The target is the C-terminal domain of NifU, a bacterial protein of iron-sulfur cluster assembly. Its binding site mixes nonpolar side chains with acids and hydroxyls along short helices and loops, so a binder must cover the greasy parts without stranding polar groups away from water. Our binder is a nanobody, and each variant adds mutations to the running best. All structures and binding effects here are model predictions, not experimental findings.

Target sequence: MSLLDQVEAALDTIRPYLLTDGGNVSVEEITPENVVKLKLLGACGSCPMSIMTLKAGIEEAIKKAVPEITGVEAVNLTDIDDPNAVLPENLR

Starting nanobody: EVQLVESGGGLVQTGDSLRLSCAASGSSSKILEMAWFRQAPGKQRELVARVLFVDSIGYADFAKVRFTISRDTAKQTVYLQMSSLRPEDTAVYYCAVIILRGRYWGQGTQVTVSS

This is the structural model for those sequences.
Amino acid sequence: MSLLDQVEAALDTIRPYLLTDGGNVSVEEITPENVVKLKLLGACGSCPMSIMTLKAGIEEAIKKAVPEITGVEAVNLTDIDDPNAVLPENLR
Amino acid sequence: EVQLVESGGGLVQTGDSLRLSCAASGSSSKILEMAWFRQAPGKQRELVARVLFVDSIGYADFAKVRFTISRDTAKQTVYLQMSSLRPEDTAVYYCAVIILRGRYWGQGTQVTVSS
Repeated sequence: MSLLDQVEAALDTIRPYLLTDGGNVSVEEITPENVVKLKLLGACGSCPMSIMTLKAGIEEAIKKAVPEITGVEAVNLTDIDDPNAVLPENLR
Repeated sequence: EVQLVESGGGLVQTGDSLRLSCAASGSSSKILEMAWFRQAPGKQRELVARVLFVDSIGYADFAKVRFTISRDTAKQTVYLQMSSLRPEDTAVYYCAVIILRGRYWGQGTQVTVSS
């Protein structure tokens, strides 16, 4: 089972919290340092406090399930239906 | 839209314990975080404790030893067990929840600890 497959399995435990409200996450890449780069999709970017809470929960779930992962970073949001979506500067 | 019902506050003496409760209702949105904050007169509202949807718990330094947050997911209820209360803990205690759309606050419950 690849590292990506293991990360996706961990994310599947979280996706029910997102999909009901029109949000999702996708794995952009896993770096050579084993950092997972995530893209927060759809409604996941509508509130900075929700983004912070969501990222913290995702990182904890991934690290618990896949100990080889050293970190999780969220890239800026991409609105699935908005090709002009701009990544929020306040997510760094 | 989330509605929060807080209970359990009151007037107690130094050394007493209290258990606060906060029930969330009124929304199909999944709750990402439940938390307790407090605000003493003349001070900023400050985090006491929080629990994330992945059961991760965080405490403010002043709360780590004497307070315990817990959650009943089936009832969408968060609790704050406060032990060894001191006059410095006197404040209005607020429940907060975060859903994907934002953060919602309860109306607060007064805790007063006399010496």

Residues are numbered sequentially along each chain, not by an antibody scheme. Mutations are always in the binder.

Can Leu100Ala/Gly102Arg be regarded as beneficial for engaging the target? Prediction: no, it is strongly detrimental, and no reliable pose emerges. In the binder's CDR3, Leu100 rests against target Asp21, Ala43 and Cys44, while Gly102 grazes target Cys47 and Ser50. Alanine may leave a cavity, and arginine may crowd the loop.

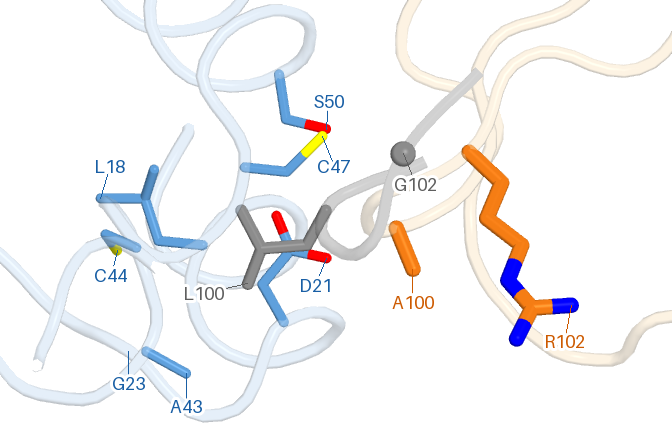
Leu100Ala/Gly102Arg near target Asp21, Cys44 and Ser50, with old side chains gray, new ones orange and target residues blue. The close-ups each come from a single predicted structure, whose polar contacts are dashed; the text goes by what most predictions agree on, which may be fewer bonds.

If we make Lys30Arg/Arg103Pro, do we lose affinity? Prediction: no, affinity is kept. Arg30 in CDR1 lies against target Pro16 and Tyr17, as lysine does, and Pro103 in CDR3 preserves the contact with target Met49. Position 103 does not seem to need its charge.

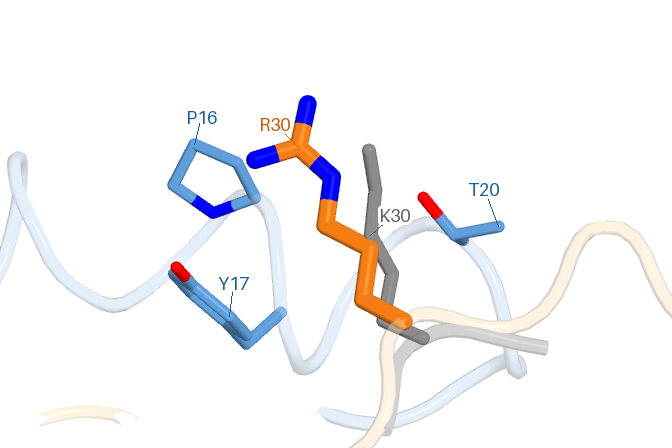
Lys30Arg beside target Pro16, Tyr17 and Thr20.

Is Ser29Asp/Leu100Lys deleterious to binding? Prediction: no, it is neutral. In CDR1, Asp29 replaces a hydrogen bond to target Asp21 with a nearby like charge, while Lys100 bonds to the backbone of target Ala43, perhaps compensating. Binder Glu33 and Ser56 also lose their hydrogen bonds to target Thr53 and Glu60, so neither bond looks indispensable.

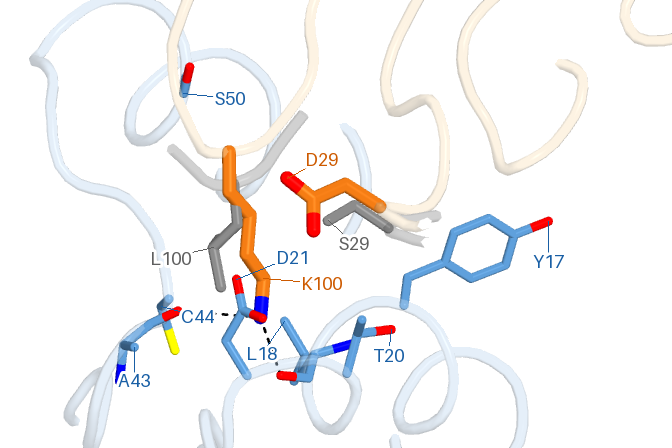
Ser29Asp/Leu100Lys around target Asp21, Ala43 and Cys44.

Does Lys30Arg/Asp55Gly help the binder engage the target? Prediction: no, it is inconsequential. Arginine again reproduces lysine's contacts with target Pro16 and Tyr17. Position 55, in CDR2, has no lasting contact with the target as either aspartate or glycine.

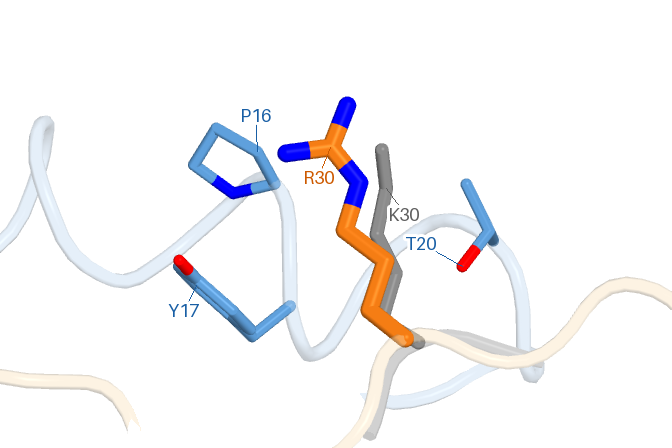
Lys30Arg with target Pro16, Tyr17 and Thr20.

Do we lose affinity with Ser56Ala/Gly102Asp? Prediction: yes, affinity falls, and the binding mode becomes uncertain. Alanine removes the CDR2 hydroxyl that bonds to target Glu60. Since that bond has already proved dispensable once, placing a charged side chain near target Cys47 and Ser50 may be the greater problem.

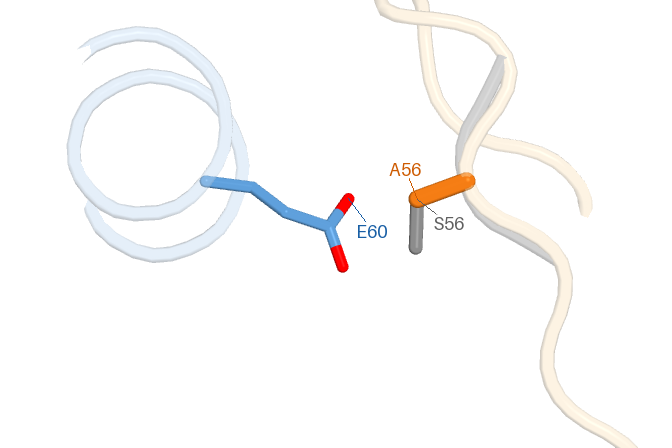
Ser56Ala near target Glu60, with the variant laid onto the earlier design's pose.

Is Glu33Tyr/Gly102Ala deleterious to binding? Prediction: yes, severely, leaving no dependable pose. A bulky ring replaces the CDR1 glutamate that bonds to target Thr53, and position 102 gains a methyl group. Either could crowd the helix carrying target Ser50 and Thr53.

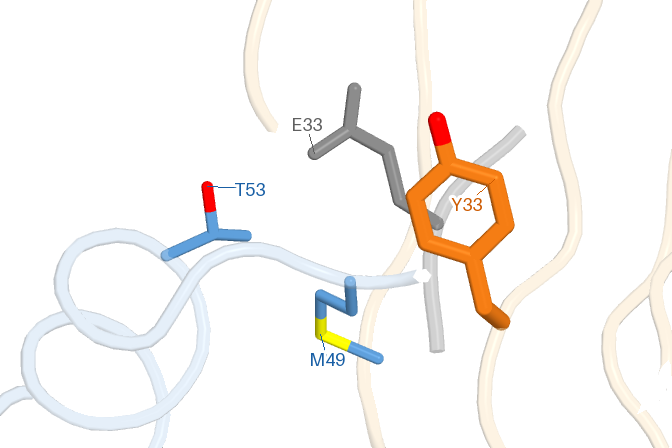
Glu33Tyr beside target Met49 and Thr53.

Can Phe53Tyr/Val54Ser be considered beneficial? Prediction: no, it is highly detrimental, and the binder finds no convincing placement. In CDR2, Phe53 nestles among target Ile14, Tyr17, Leu54 and Gly57, and Val54 also covers that glycine. Both mutations bring hydroxyls to a largely nonpolar patch, where shedding water is probably costly.

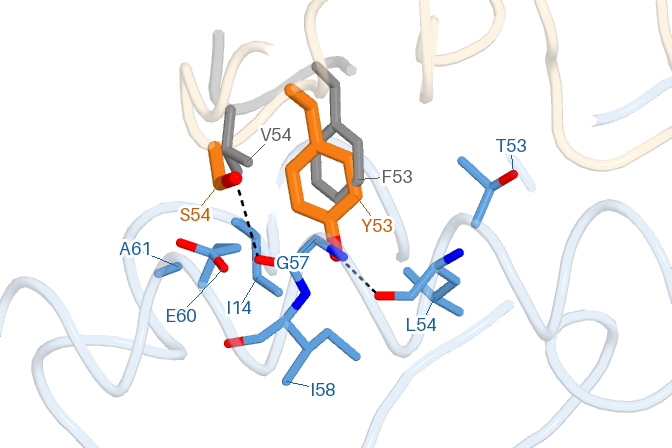
Phe53Tyr/Val54Ser facing target Ile14, Leu54 and Gly57.

If we make Ile98Leu/Gly102Pro, does affinity suffer? Prediction: yes, it falls, and the pose is unresolved. Ile98 in CDR3 sits on target Met49 and Ser50, and leucine keeps its greasiness but moves the branch. Proline restricts the backbone and removes its amide hydrogen, which could distort the loop beside target Ser50.

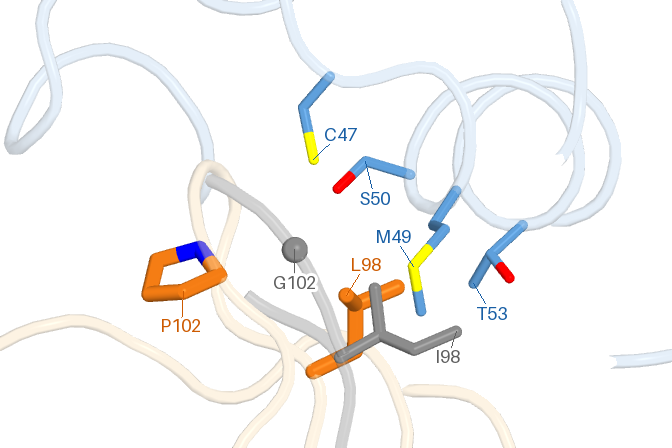
Ile98Leu/Gly102Pro near target Cys47, Met49, Ser50 and Thr53.

Is Arg101Lys/Arg103Lys harmful to binding? Prediction: no, it is neutral. Both CDR3 positions stay positive. Arg101 only brushes target Ser46, Cys47 and Ser50, whereas Lys101 leans on target Asp21, and Lys103 still meets target Met49. Arginine's particular shape appears unnecessary at either position.

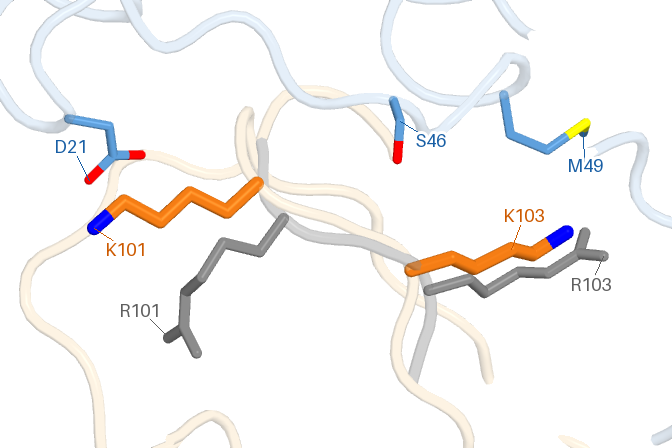
Arg101Lys/Arg103Lys with target Asp21, Ser46 and Met49.

Is Val54Leu/Arg101Leu beneficial for engagement? Prediction: no, it makes little difference. Binder residue 54 shifts its contact from target Gly57 to Ile14, and Leu101 reaches target Asp21. Binder Phe53 gains a backbone hydrogen bond to target Tyr17 while binder Ile99 loses one to target Ser50, so the changes may cancel.

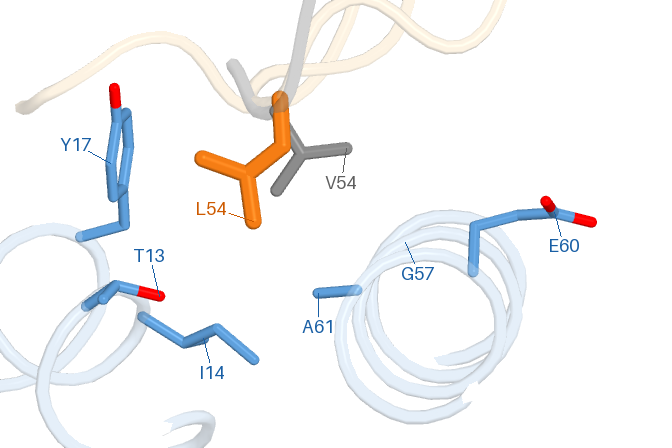
Val54Leu among target Ile14, Tyr17 and Gly57.

Does Phe53Leu/Gly102Asp cost us affinity? Prediction: yes, affinity falls sharply, with no trustworthy pose. Leucine offers target Ile14, Tyr17 and Leu54 less surface than the aromatic ring does. The drop exceeds that of the earlier Gly102Asp variant, hinting that the ring matters, although the partner mutations differ.

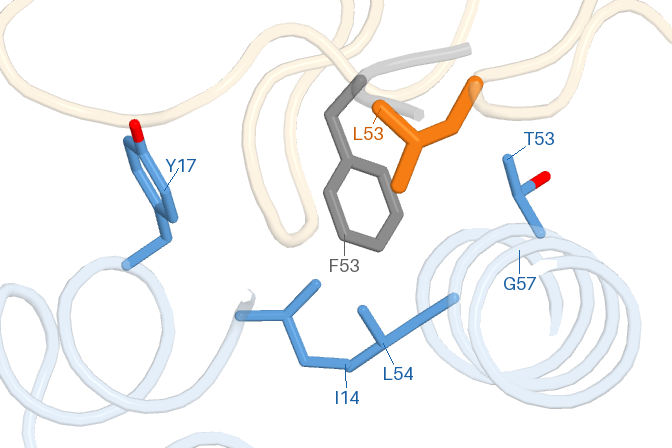
Phe53Leu facing target Ile14, Tyr17, Leu54 and Gly57.

Is Ser29Tyr/Ser56Gly deleterious to binding? Prediction: yes, strongly, and the complex has no well-defined arrangement. The two serines hydrogen-bond to target Asp21 and Glu60, respectively. Tyrosine puts a large ring beside the first acid, while glycine leaves no side chain for the second and may loosen CDR2.

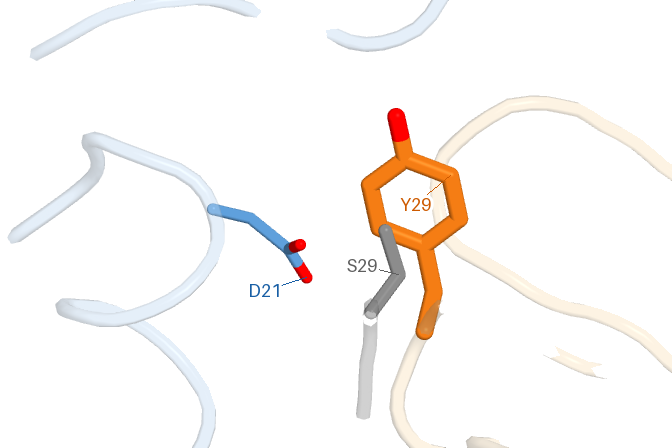
Ser29Tyr beside target Asp21.

Can Ser29Tyr/Arg103Val be regarded as beneficial? Prediction: yes, it is beneficial, and it becomes the running best. Tyr29 trades serine's hydrogen bond for packing against target Asp21, and binder Lys30 gains a backbone hydrogen bond to that residue. Val103 keeps the contact with target Met49, a natural partner for a small hydrophobe. The credit cannot be divided, but tyrosine's acceptance here points to Ser56Gly as the previous variant's likely liability.

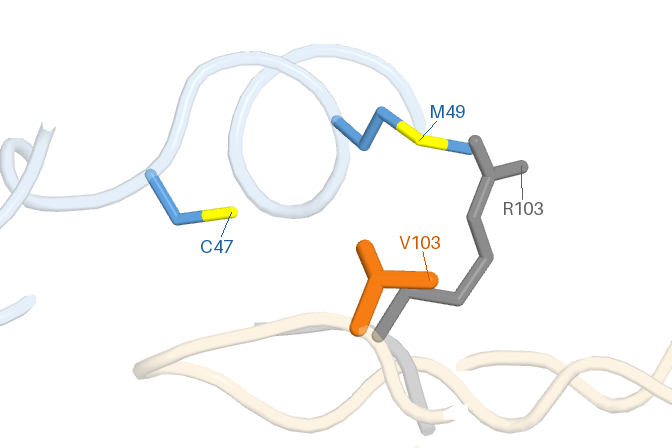
Arg103Val beside target Cys47 and Met49.

If we make Ile99Leu/Val103Phe, do we lose affinity? Prediction: yes, affinity falls. Leu99 retains isoleucine's backbone hydrogen bond to target Ser50. Phe103, however, leaves target Met49 for Leu87 and Leu91 in the target's tail, suggesting that the ring fits poorly where valine sits.

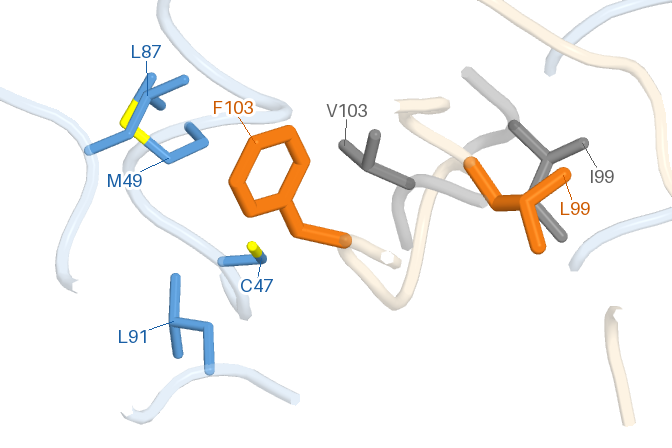
Ile99Leu/Val103Phe with target Met49, Leu87 and Leu91.

Is Leu52Trp/Val103Met detrimental to binding? Prediction: yes, greatly, and no credible pose remains. Leu52 in CDR2 lies against target Ala56, where the helix may leave too little room for tryptophan. Methionine seems the less likely cause, since other long, flexible side chains at 103 sit comfortably on target Met49.

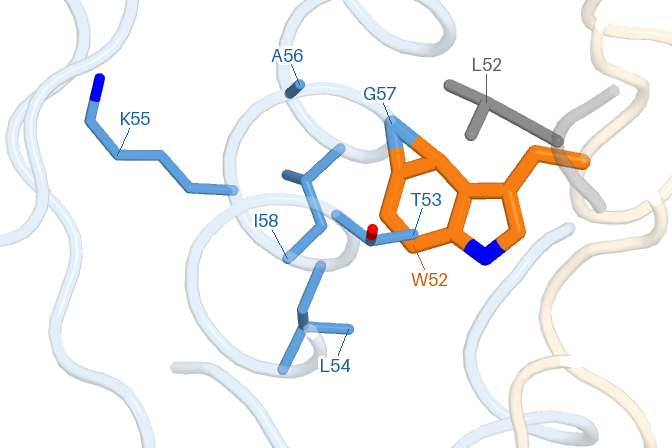
Leu52Trp against the helix carrying target Ala56 and Gly57.

Does Glu33Ser/Phe53Trp benefit engagement of the target? Prediction: yes, and it takes over as the running best. Ser33 gives up glutamate's hydrogen bond and only skims target Thr53. In the preceding design Phe53 touches target Ile14, Tyr17 and Gly57; tryptophan lets go of Tyr17 but adds target Leu54 and Ile58. Fuller coverage of this nonpolar patch plausibly explains the gain, though serine may contribute.

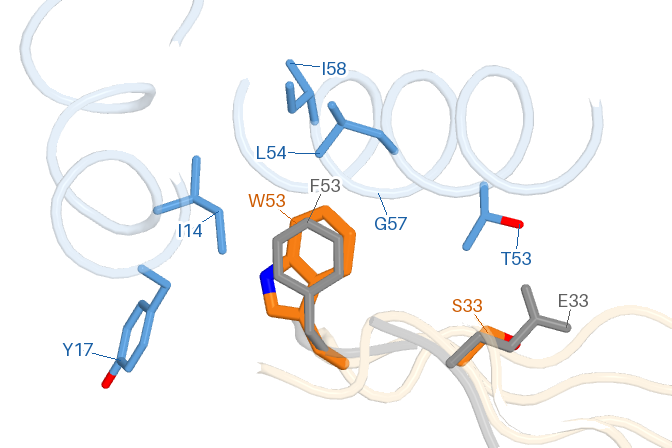
Glu33Ser/Phe53Trp with target Ile14, Thr53, Leu54 and Ile58.

Do we give up affinity with Leu100Phe/Gly102Leu? Prediction: yes, a great deal, and the pose becomes unreliable. In the running best, Leu100 fits against target Leu18, Asp21, Ala43 and Cys44, and the backbone of Gly102 bonds to target Ser50. Enlarging both residues probably overfills this space.

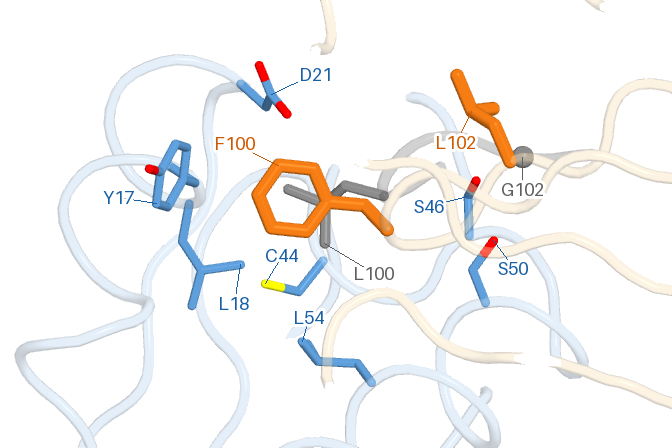
Leu100Phe/Gly102Leu near target Leu18, Cys44 and Ser50, with the variant laid onto the earlier design's pose.

Is Arg50Asp/Ile98Met deleterious to binding? Prediction: yes, severely. Binder Arg50 in CDR2 scarcely reaches target Ala56, whereas aspartate forms a salt bridge with target Arg92. Met98 keeps target Met49 and Thr53 but loses target Ser50. Other new contacts with the target's tail appear too, yet they don't explain the drop; extra contacts need not mean a better fit.

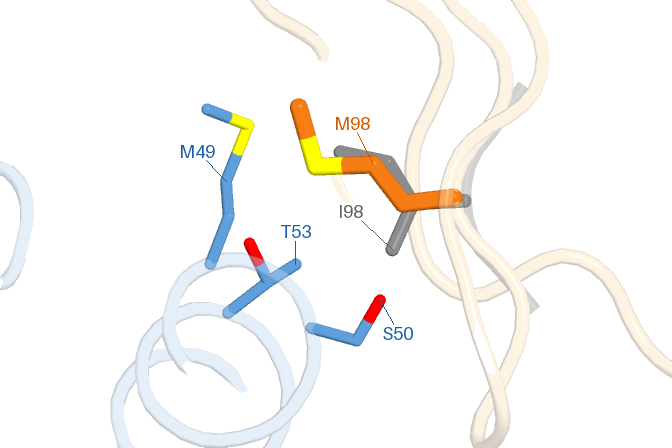
Ile98Met beside target Met49, Ser50 and Thr53.

Can Lys30Trp/Gly58Met be regarded as beneficial? Prediction: yes, and it becomes the running best. Lys30 packs only against target Tyr17, while tryptophan also spans target Ile14, Leu18 and Leu54 and keeps the backbone bond to target Asp21. Binder position 58 in CDR2 makes no steady contact before or after, so burial of the ring is the likelier cause, though an indirect effect of methionine remains possible.

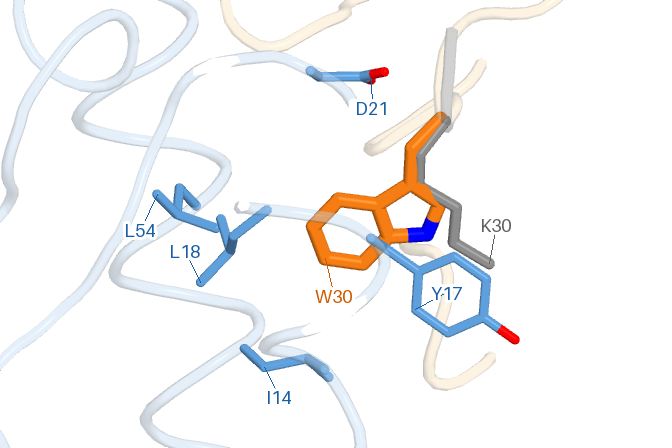
Lys30Trp among target Ile14, Tyr17, Leu18, Asp21 and Leu54.

This last variant is the best overall, carrying Ser29Tyr, Lys30Trp, Glu33Ser, Phe53Trp, Gly58Met and Arg103Val. It is predicted to bind far better than the starting nanobody, with a confidently modelled interface.

Final nanobody: EVQLVESGGGLVQTGDSLRLSCAASGSSYWILSMAWFRQAPGKQRELVARVLWVDSIMYADFAKVRFTISRDTAKQTVYLQMSSLRPEDTAVYYCAVIILRGVYWGQGTQVTVSS

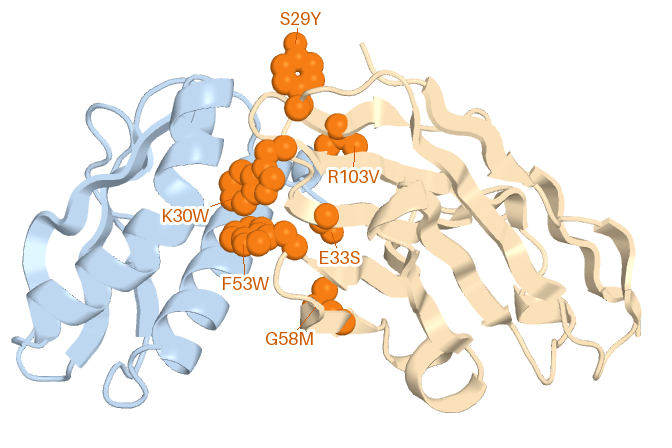
The final complex, with the target pale blue, the binder pale orange and side chains that differ from the start shown as orange spheres.

So what does this target want? The predictions favor large aromatics at binder positions 30 and 53, which together cover target Ile14, Tyr17, Leu18, Leu54, Gly57 and Ile58. Tyrosine suits position 29 beside target Asp21. In CDR3 they favor moderate hydrophobes: Ile98 and Val103 on target Met49, and Leu100 against target Leu18 and Cys44, although lysine is tolerated at 100. The backbones of binder residues 99, 100 and 102 anchor this loop through hydrogen bonds to target Ser50.

The predictions also favor keeping binder Gly102, since every variant replacing it fares worse, albeit always alongside another mutation. With the same caveat, they favor retaining binder Arg50 and Ser56, and avoiding bulky rings at 33, 52, 100 and 103, a smaller side chain at 53, or hydroxyls at 53 and 54. Bulk appears to pay over the target's broad nonpolar patch, and to cost where the binder already fits closely.